Substitutions in an antibody Fv against a bacterial CheW-like protein

The target is a bacterial CheW-like domain-containing protein.

Target sequence: MAQQYMPQQKTRTALVLFLKGVATPLLLYFDNPQAVYLEMKQLMKNPSPVLVEKEANGPVKKIAFVSTQISGVVLQDEVYV

Starting Fv, numbered sequentially along each chain: VH: QVQLVQSGAEVKKPGSSVKVSCKASGGISNNLNISWVRQAPGQGLEWMGWIYDGLGKTNYAQKFQGRVIITADESSNTAYMELNSLKSEDTAVYYCAKSVFVRESPDDPNPSYVLHIWGQGTMVTVSS VL: DIVLTQTPLSLPVSLGDQASISCRSSQSISIDNIFSGLHWYLQKPGQSPKLLIYKASNRASGVPDRFSGSGSGTDFTLKISRVEAEDLGVYFCSQYEFFKSMTFGAGTKLELK

A model of the two together, with the target as the first chain:
Amino acid sequence: MAQQYMPQQKTRTALVLFLKGVATPLLLYFDNPQAVYLEMKQLMKNPSPVLVEKEANGPVKKIAFVSTQISGVVLQDEVYV
Amino acid sequence: QVQLVQSGAEVKKPGSSVKVSCKASGGISNNLNISWVRQAPGQGLEWMGWIYDGLGKTNYAQKFQGRVIITADESSNTAYMELNSLKSEDTAVYYCAKSVFVRESPDDPNPSYVLHIWGQGTMVTVSS
Amino acid sequence: DIVLTQTPLSLPVSLGDQASISCRSSQSISIDNIFSGLHWYLQKPGQSPKLLIYKASNRASGVPDRFSGSGSGTDFTLKISRVEAEDLGVYFCSQYEFFKSMTFGAGTKLELK
């Protein structure tokens, strides 16, 4: 009996980046998303603005933004279906 | 493989509270982005609320505002749903479900946000 | 809040029949971005719901091609070209608004005559 509707699970993690004044969050992909997540949280604690530049693996290939513009960051699981 | 395992069935009296747990395993991120959905016997699905643990944000359906509390414990990778002031109409199966982005390929610029991974459900029976 | 109205609520069929299920929303639902969408779930007896169709027309992995979804705006349809026994259960349409809310239709029970 086939197990219909049991998808093959391939996964990765999106880093969802929320920027102040921008209604639409960005979906970013990195080789080590947890390290980038921690880096972003550390930058959010620092009131001094710095330019953050990242190369990424997904549809967004490069991004630059000012660290004080980060309003949130989430790691979000992604499944290929 | 990401899996959600819920706590066992509960029998409760009217006026009491229930707290259902939902432990995630097999995920890469460990962030708990969980929705709670209930289903009364013979009825449809009813969304109760969600938590985005990484942002410390929750949102509840208006019907449950004031009675439901959704929390998460990142250290144990477990989400909780507490429903207070129970009534007989709260008898239902309570599901946790993990929202994920789904896409056909890595290059699809527009993934969809869906409840793709569901716990097994927890039956909560409210009776005197 | 967006209200989803499914018709019919019960759909008795014989195996091999075509089946068609409608989901109408109270507001237009965008399917061209990541921030909203219309999805279909199947719940078989005694099981948790499982994703069937996402973004109105995309089959989830492992879903047979006898299932097709269509629609835009406020009117969405799920079709099964030849119902098999494993397709029996309750079908729910669902919509989401990212970081806001989700809603479900009342469900359509696909059952044998």

All structures and binding outcomes here are computed predictions, with no measured affinities behind them.

1. Heavy-chain N31H, in CDR-H1, leaves predicted binding about the same. The asparagine rests against target L75, whereas the histidine ring packs against and hydrogen-bonds to target Y37. Heavy-chain P111 meanwhile leaves target L27. The starting sequence remains the working design.

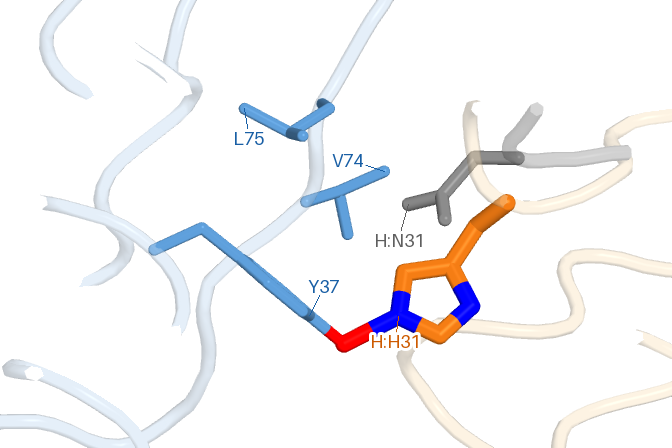
Heavy-chain N31H with target Y37, V74 and L75, showing the old side chain in gray, the new one in orange and target residues in blue. The close-ups each come from a single predicted structure, whose polar contacts are dashed; the description keeps to bonds found in a majority of the models.

2. Heavy-chain I28L/S29Y/P106F makes little predicted difference and is not kept. In CDR-H1, position 28 loses target T11, and position 29 gives up target L75 and a hydrogen bond to D77. In CDR-H3, F106 still touches target Y80 but packs against R12 in place of a backbone hydrogen bond.

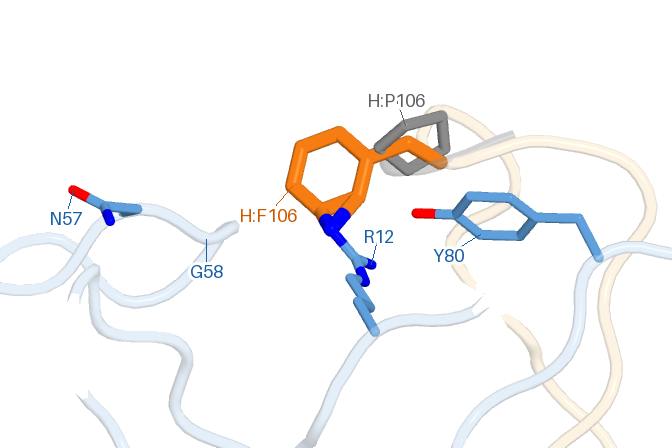
Heavy-chain P106F with target R12, N57, G58 and Y80.

3. With heavy-chain S29F, predicted binding is essentially unchanged. Phenylalanine lies against target D77 but lacks the hydroxyl to hydrogen-bond with it. Heavy-chain N30 takes over the contact with target L75, perhaps compensating. The working design stays.

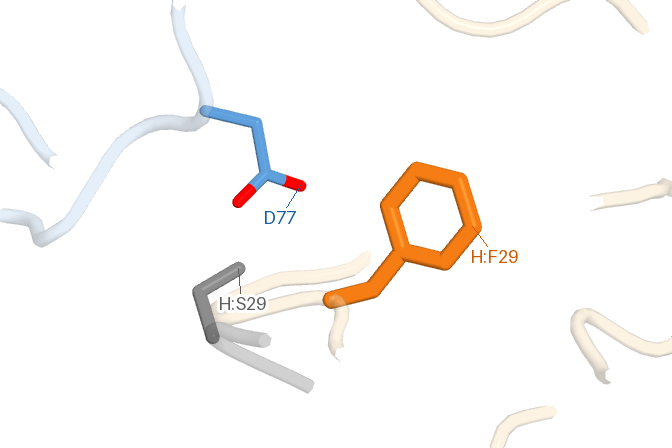
Heavy-chain S29F with target D77, the old binder overlaid on the new pose.

4. Heavy-chain V102I gives a predicted gain and becomes the working design. This CDR-H3 side chain shifts from target V81 to V79, while heavy-chain V100 leaves V79 and the light chain loses contacts with target L27 and V81. Isoleucine's extra carbon may fit the hydrophobic strand better, though the contacts alone do not explain the gain.

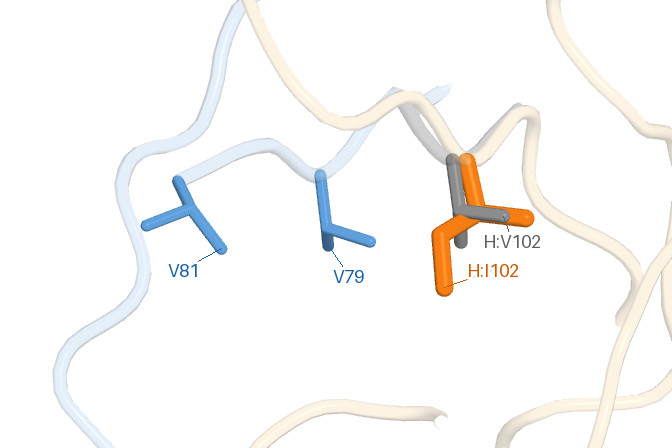
Heavy-chain V102I with target V79 and V81.

5. Predicted binding is weaker with heavy-chain D107E/P111Y/Y113F plus light-chain F98Y, so the variant is dropped. Heavy-chain E107 makes no lasting contact, Y111 stays on target L27, and F113 lacks the hydroxyl that bonded to target Q76. Light-chain position 98 moves from target P25 to F18, and heavy-chain I102 leaves target V79. No single cause can be separated out.

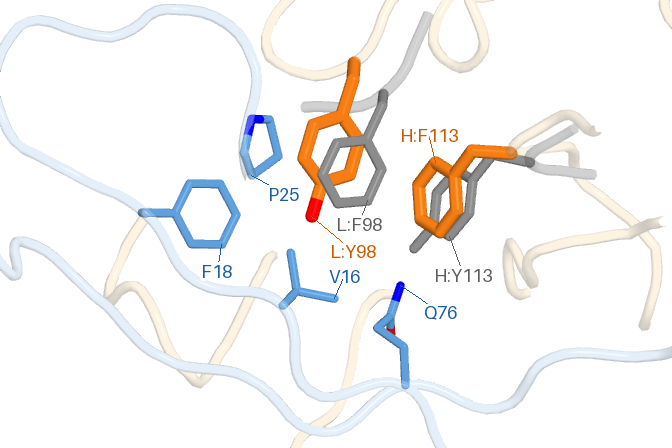
Light-chain F98Y and heavy-chain Y113F with target V16, F18, P25 and Q76.

6. Heavy-chain Y52L/P109R/Y113H with light-chain F35M is predicted to bind about as well as the working design, which stands. Heavy-chain positions 52 and 113 both lose hydrogen bonds to target Q76, and R109 finds no steady partner. Light-chain M35 holds target T24 but not P25. New contacts elsewhere, including heavy-chain N33 bonding to the target L75 backbone, may offset these losses.

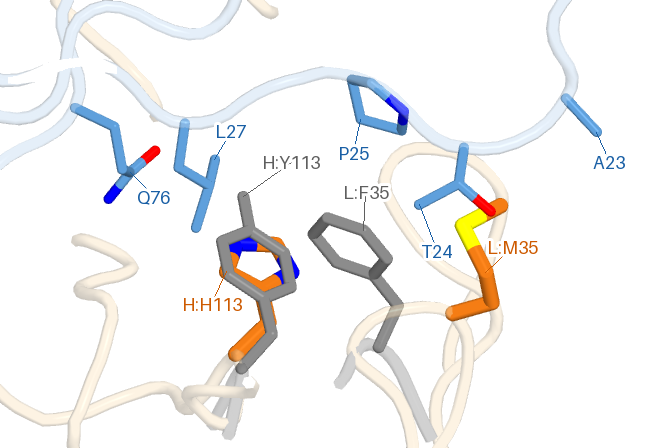
Light-chain F35M and heavy-chain Y113H with target A23, T24, P25, L27 and Q76.

7. Heavy-chain I28T/N30T/N31H/E104R strengthens predicted binding and is carried forward. Where N30 had no stable contact, T30 lies along target L75, Q76 and D77, hydrogen-bonding to D77. H31 bonds to target Y37, packs on Y37 and V74, and pairs backbone to backbone with L75. T28 and R104 hardly engage the target. Since N31H alone was neutral, the gain may depend on its neighbors or the earlier V102I.

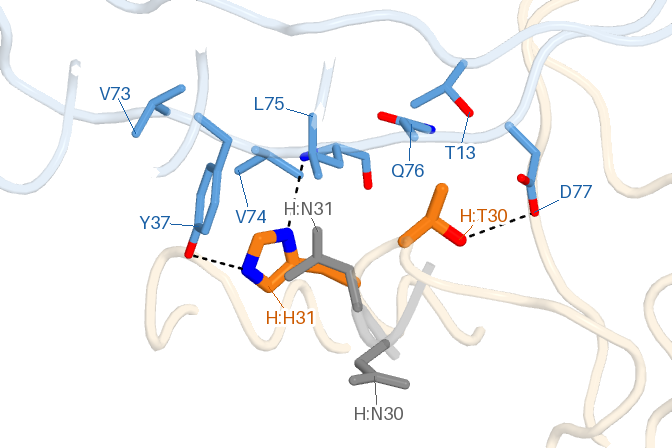
Heavy-chain N31H and N30T with target T13, Y37, V73, V74, L75, Q76 and D77.

8. Heavy-chain D108N has no clear effect on predicted binding and is set aside. Both side chains only graze target P59, so the charge at this peripheral CDR-H3 position probably matters little.

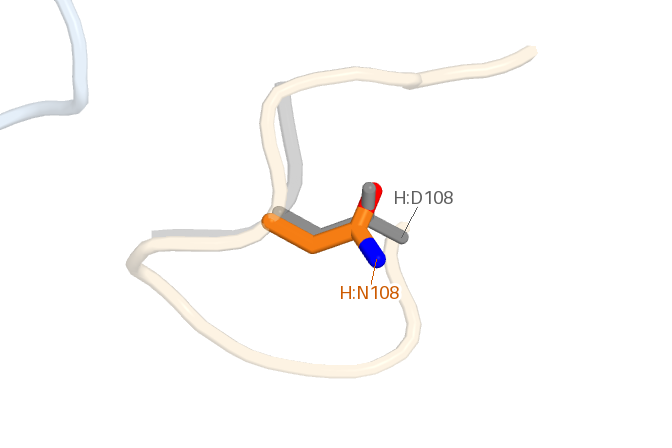
Heavy-chain D108N, with no target residue near enough to be drawn.

9. A predicted loss follows heavy-chain N33L, which is not adopted. The CDR-H1 asparagine packs against target Q76, but leucine scarcely reaches it, and heavy-chain Y113 also stops packing there. A branched hydrocarbon probably suits the surroundings of this polar amide less well than a small polar side chain.

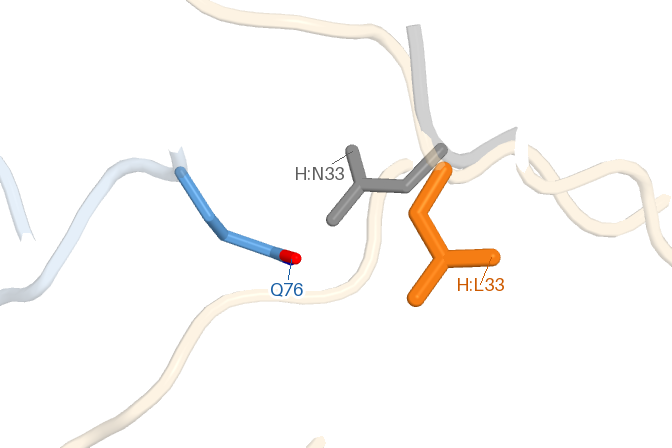
Heavy-chain N33L with target Q76.

10. Heavy-chain Y52L/H116Y with light-chain F35W brings a predicted gain, making it the working design. In CDR-L1, the broader tryptophan ring covers target P25 as well as T24. Heavy-chain Y116 retains a hydrogen bond to target Q9 and shifts its packing there from V79. Heavy-chain L52 cannot hydrogen-bond to target Q76, but the H31 backbone now does, and T28 bonds to target D77. The credit belongs to the combination.

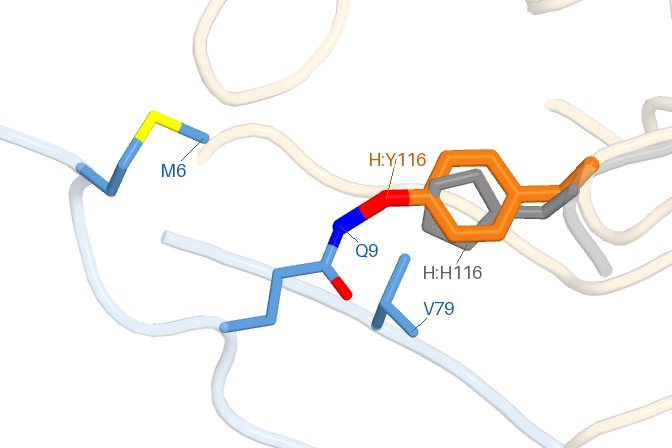
Heavy-chain H116Y with target M6, Q9 and V79.

11. Predicted binding holds level with heavy-chain S29K, and serine stays. Its backbone hydrogen bond to target Q34 gives way to glancing lysine contacts with Q34 and L75. As with the earlier aromatic replacements, position 29 appears tolerant.

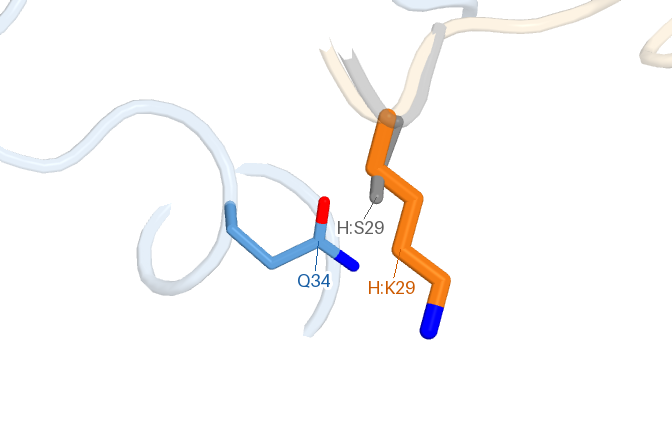
Heavy-chain S29K with target Q34.

12. Heavy-chain L55F/P106L with light-chain W35F makes predicted binding much weaker and is discarded. In CDR-H2, F55 keeps target F18 but trades V74 for S71 and G72. Heavy-chain L106 preserves the contacts with target R12 and Y80. Light-chain F35 loses target P25, and heavy-chain H31 loses its backbone bond to target Q76. A poor fit of the bulkier ring at position 55 is plausible, but it is not tested alone.

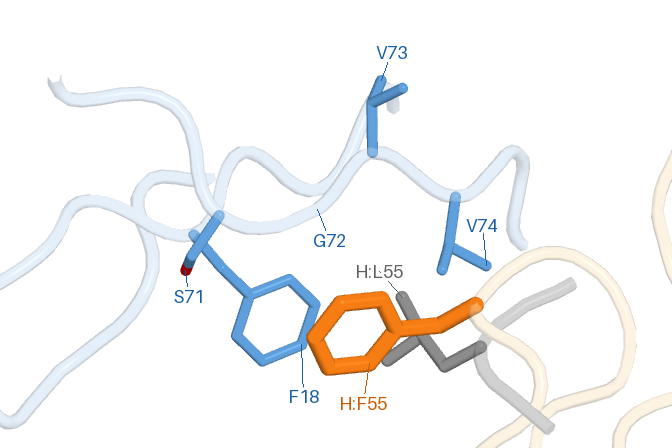
Heavy-chain L55F with target F18, S71, G72, V73 and V74.

13. Predicted binding is stronger with heavy-chain D53S/R103S/P111V, which becomes the working design. R103 formed a salt bridge with target E78 and contacted Y29 and P59, but sat near the like-charged target R12. Serine instead hydrogen-bonds to E78 and pairs its backbone with target V81 as well as V79. V111 packs on target L27, which proline only brushed, and light-chain W35 joins it. Heavy-chain position 53 stays out of contact. Reduced repulsion and closer hydrophobic packing could both contribute.

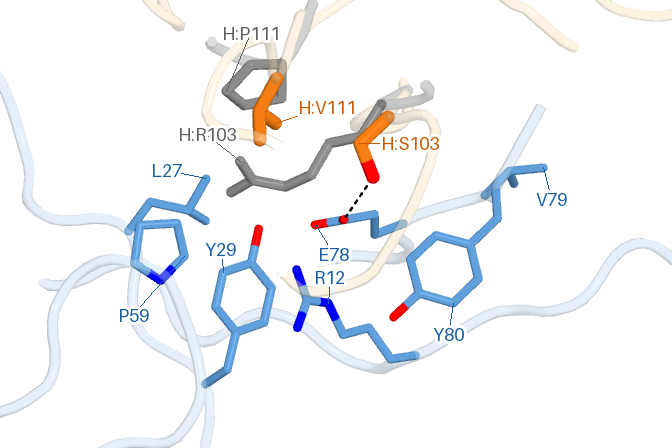
Heavy-chain R103S and P111V with target R12, L27, Y29, P59, E78, V79 and Y80.

14. Heavy-chain L52Y/Y116H with light-chain S61M/F99W produces a large predicted loss, so the working design is retained. Heavy-chain Y52 reaches target F18 as well as V74, while H116 has no steady contact. Light-chain M61 adds target Q9 to V81, and W99 remains on target F18. Heavy-chain H31 loses its backbone bond to target Q76, and light-chain W35 leaves target L27. Larger rings may crowd F18, although the contacts do not establish this.

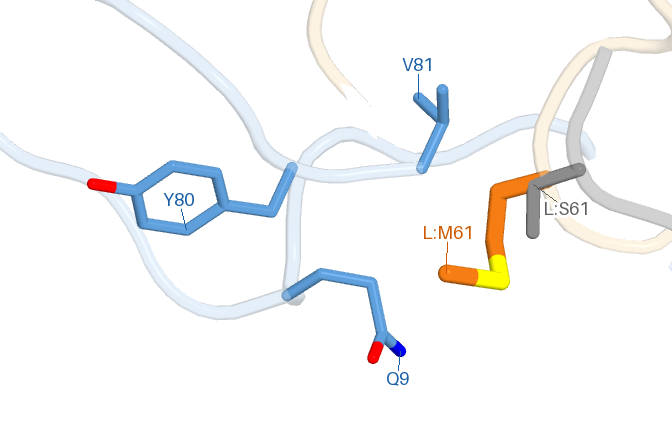
Light-chain S61M with target Q9, Y80 and V81.

15. Heavy-chain N33S/S105F with light-chain W35V/Y54A is about neutral for predicted binding and is not kept. Heavy-chain positions 33 and 105 remain marginal, near target Q76 and near R12 and Y80 respectively. Light-chain V35 holds target T24 but loses P25 and L27, and framework A54 no longer reaches target V81. Despite those lost contacts the outcome is level, so tryptophan at position 35 does not seem essential.

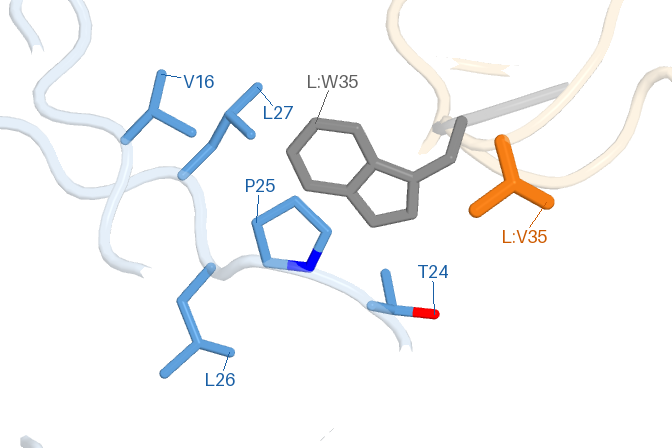
Light-chain W35V with target V16, T24, P25, L26 and L27.

The best design is variant 13, with a confidently modelled interface and far stronger predicted binding than the start. It carries heavy-chain I28T/N30T/N31H/Y52L/D53S/V102I/R103S/E104R/P111V/H116Y and light-chain F35W.

Final sequence: VH: QVQLVQSGAEVKKPGSSVKVSCKASGGTSTHLNISWVRQAPGQGLEWMGWILSGLGKTNYAQKFQGRVIITADESSNTAYMELNSLKSEDTAVYYCAKSVFISRSPDDPNVSYVLYIWGQGTMVTVSS VL: DIVLTQTPLSLPVSLGDQASISCRSSQSISIDNIWSGLHWYLQKPGQSPKLLIYKASNRASGVPDRFSGSGSGTDFTLKISRVEAEDLGVYFCSQYEFFKSMTFGAGTKLELK

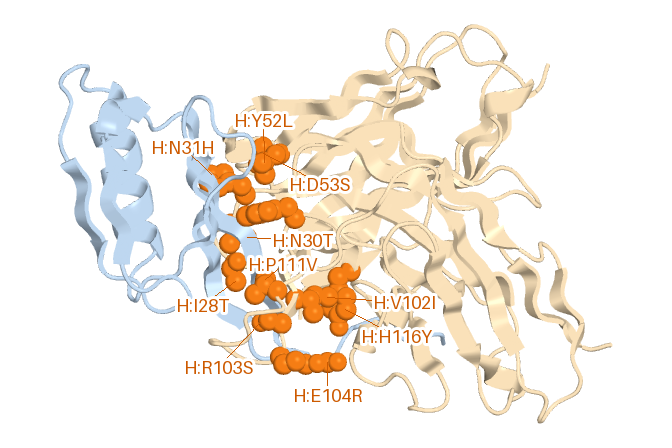
The final complex, with the target in pale blue, the binder in pale orange and side chains that differ from the start as orange spheres.

The predictions favor a binder that follows the target from V74 to V81, pairing with its backbone through heavy-chain positions 31, 101 and 103. Polar side chains suit the polar groups: heavy-chain T28, T30 and K98 meet target D77, H31 meets Y37, S103 meets E78, and Y113 meets Q76. Hydrophobic side chains cover the rest: heavy-chain F101 on target A14, V16 and L27, I102 by V79 and V81, V111 on L27, and L52 and L55 on V74. Light-chain F98 and F99 shield target F18, while W35 on target T24 and P25 appears replaceable.

The clearest substitution to avoid is leucine at heavy-chain position 33, where asparagine or serine is tolerated. Enlarging residues around target F18 and placing arginine near target R12 also look unfavorable, though that evidence comes only from combined substitutions. The changes tried at heavy-chain positions 29 and 108 offer no predicted benefit.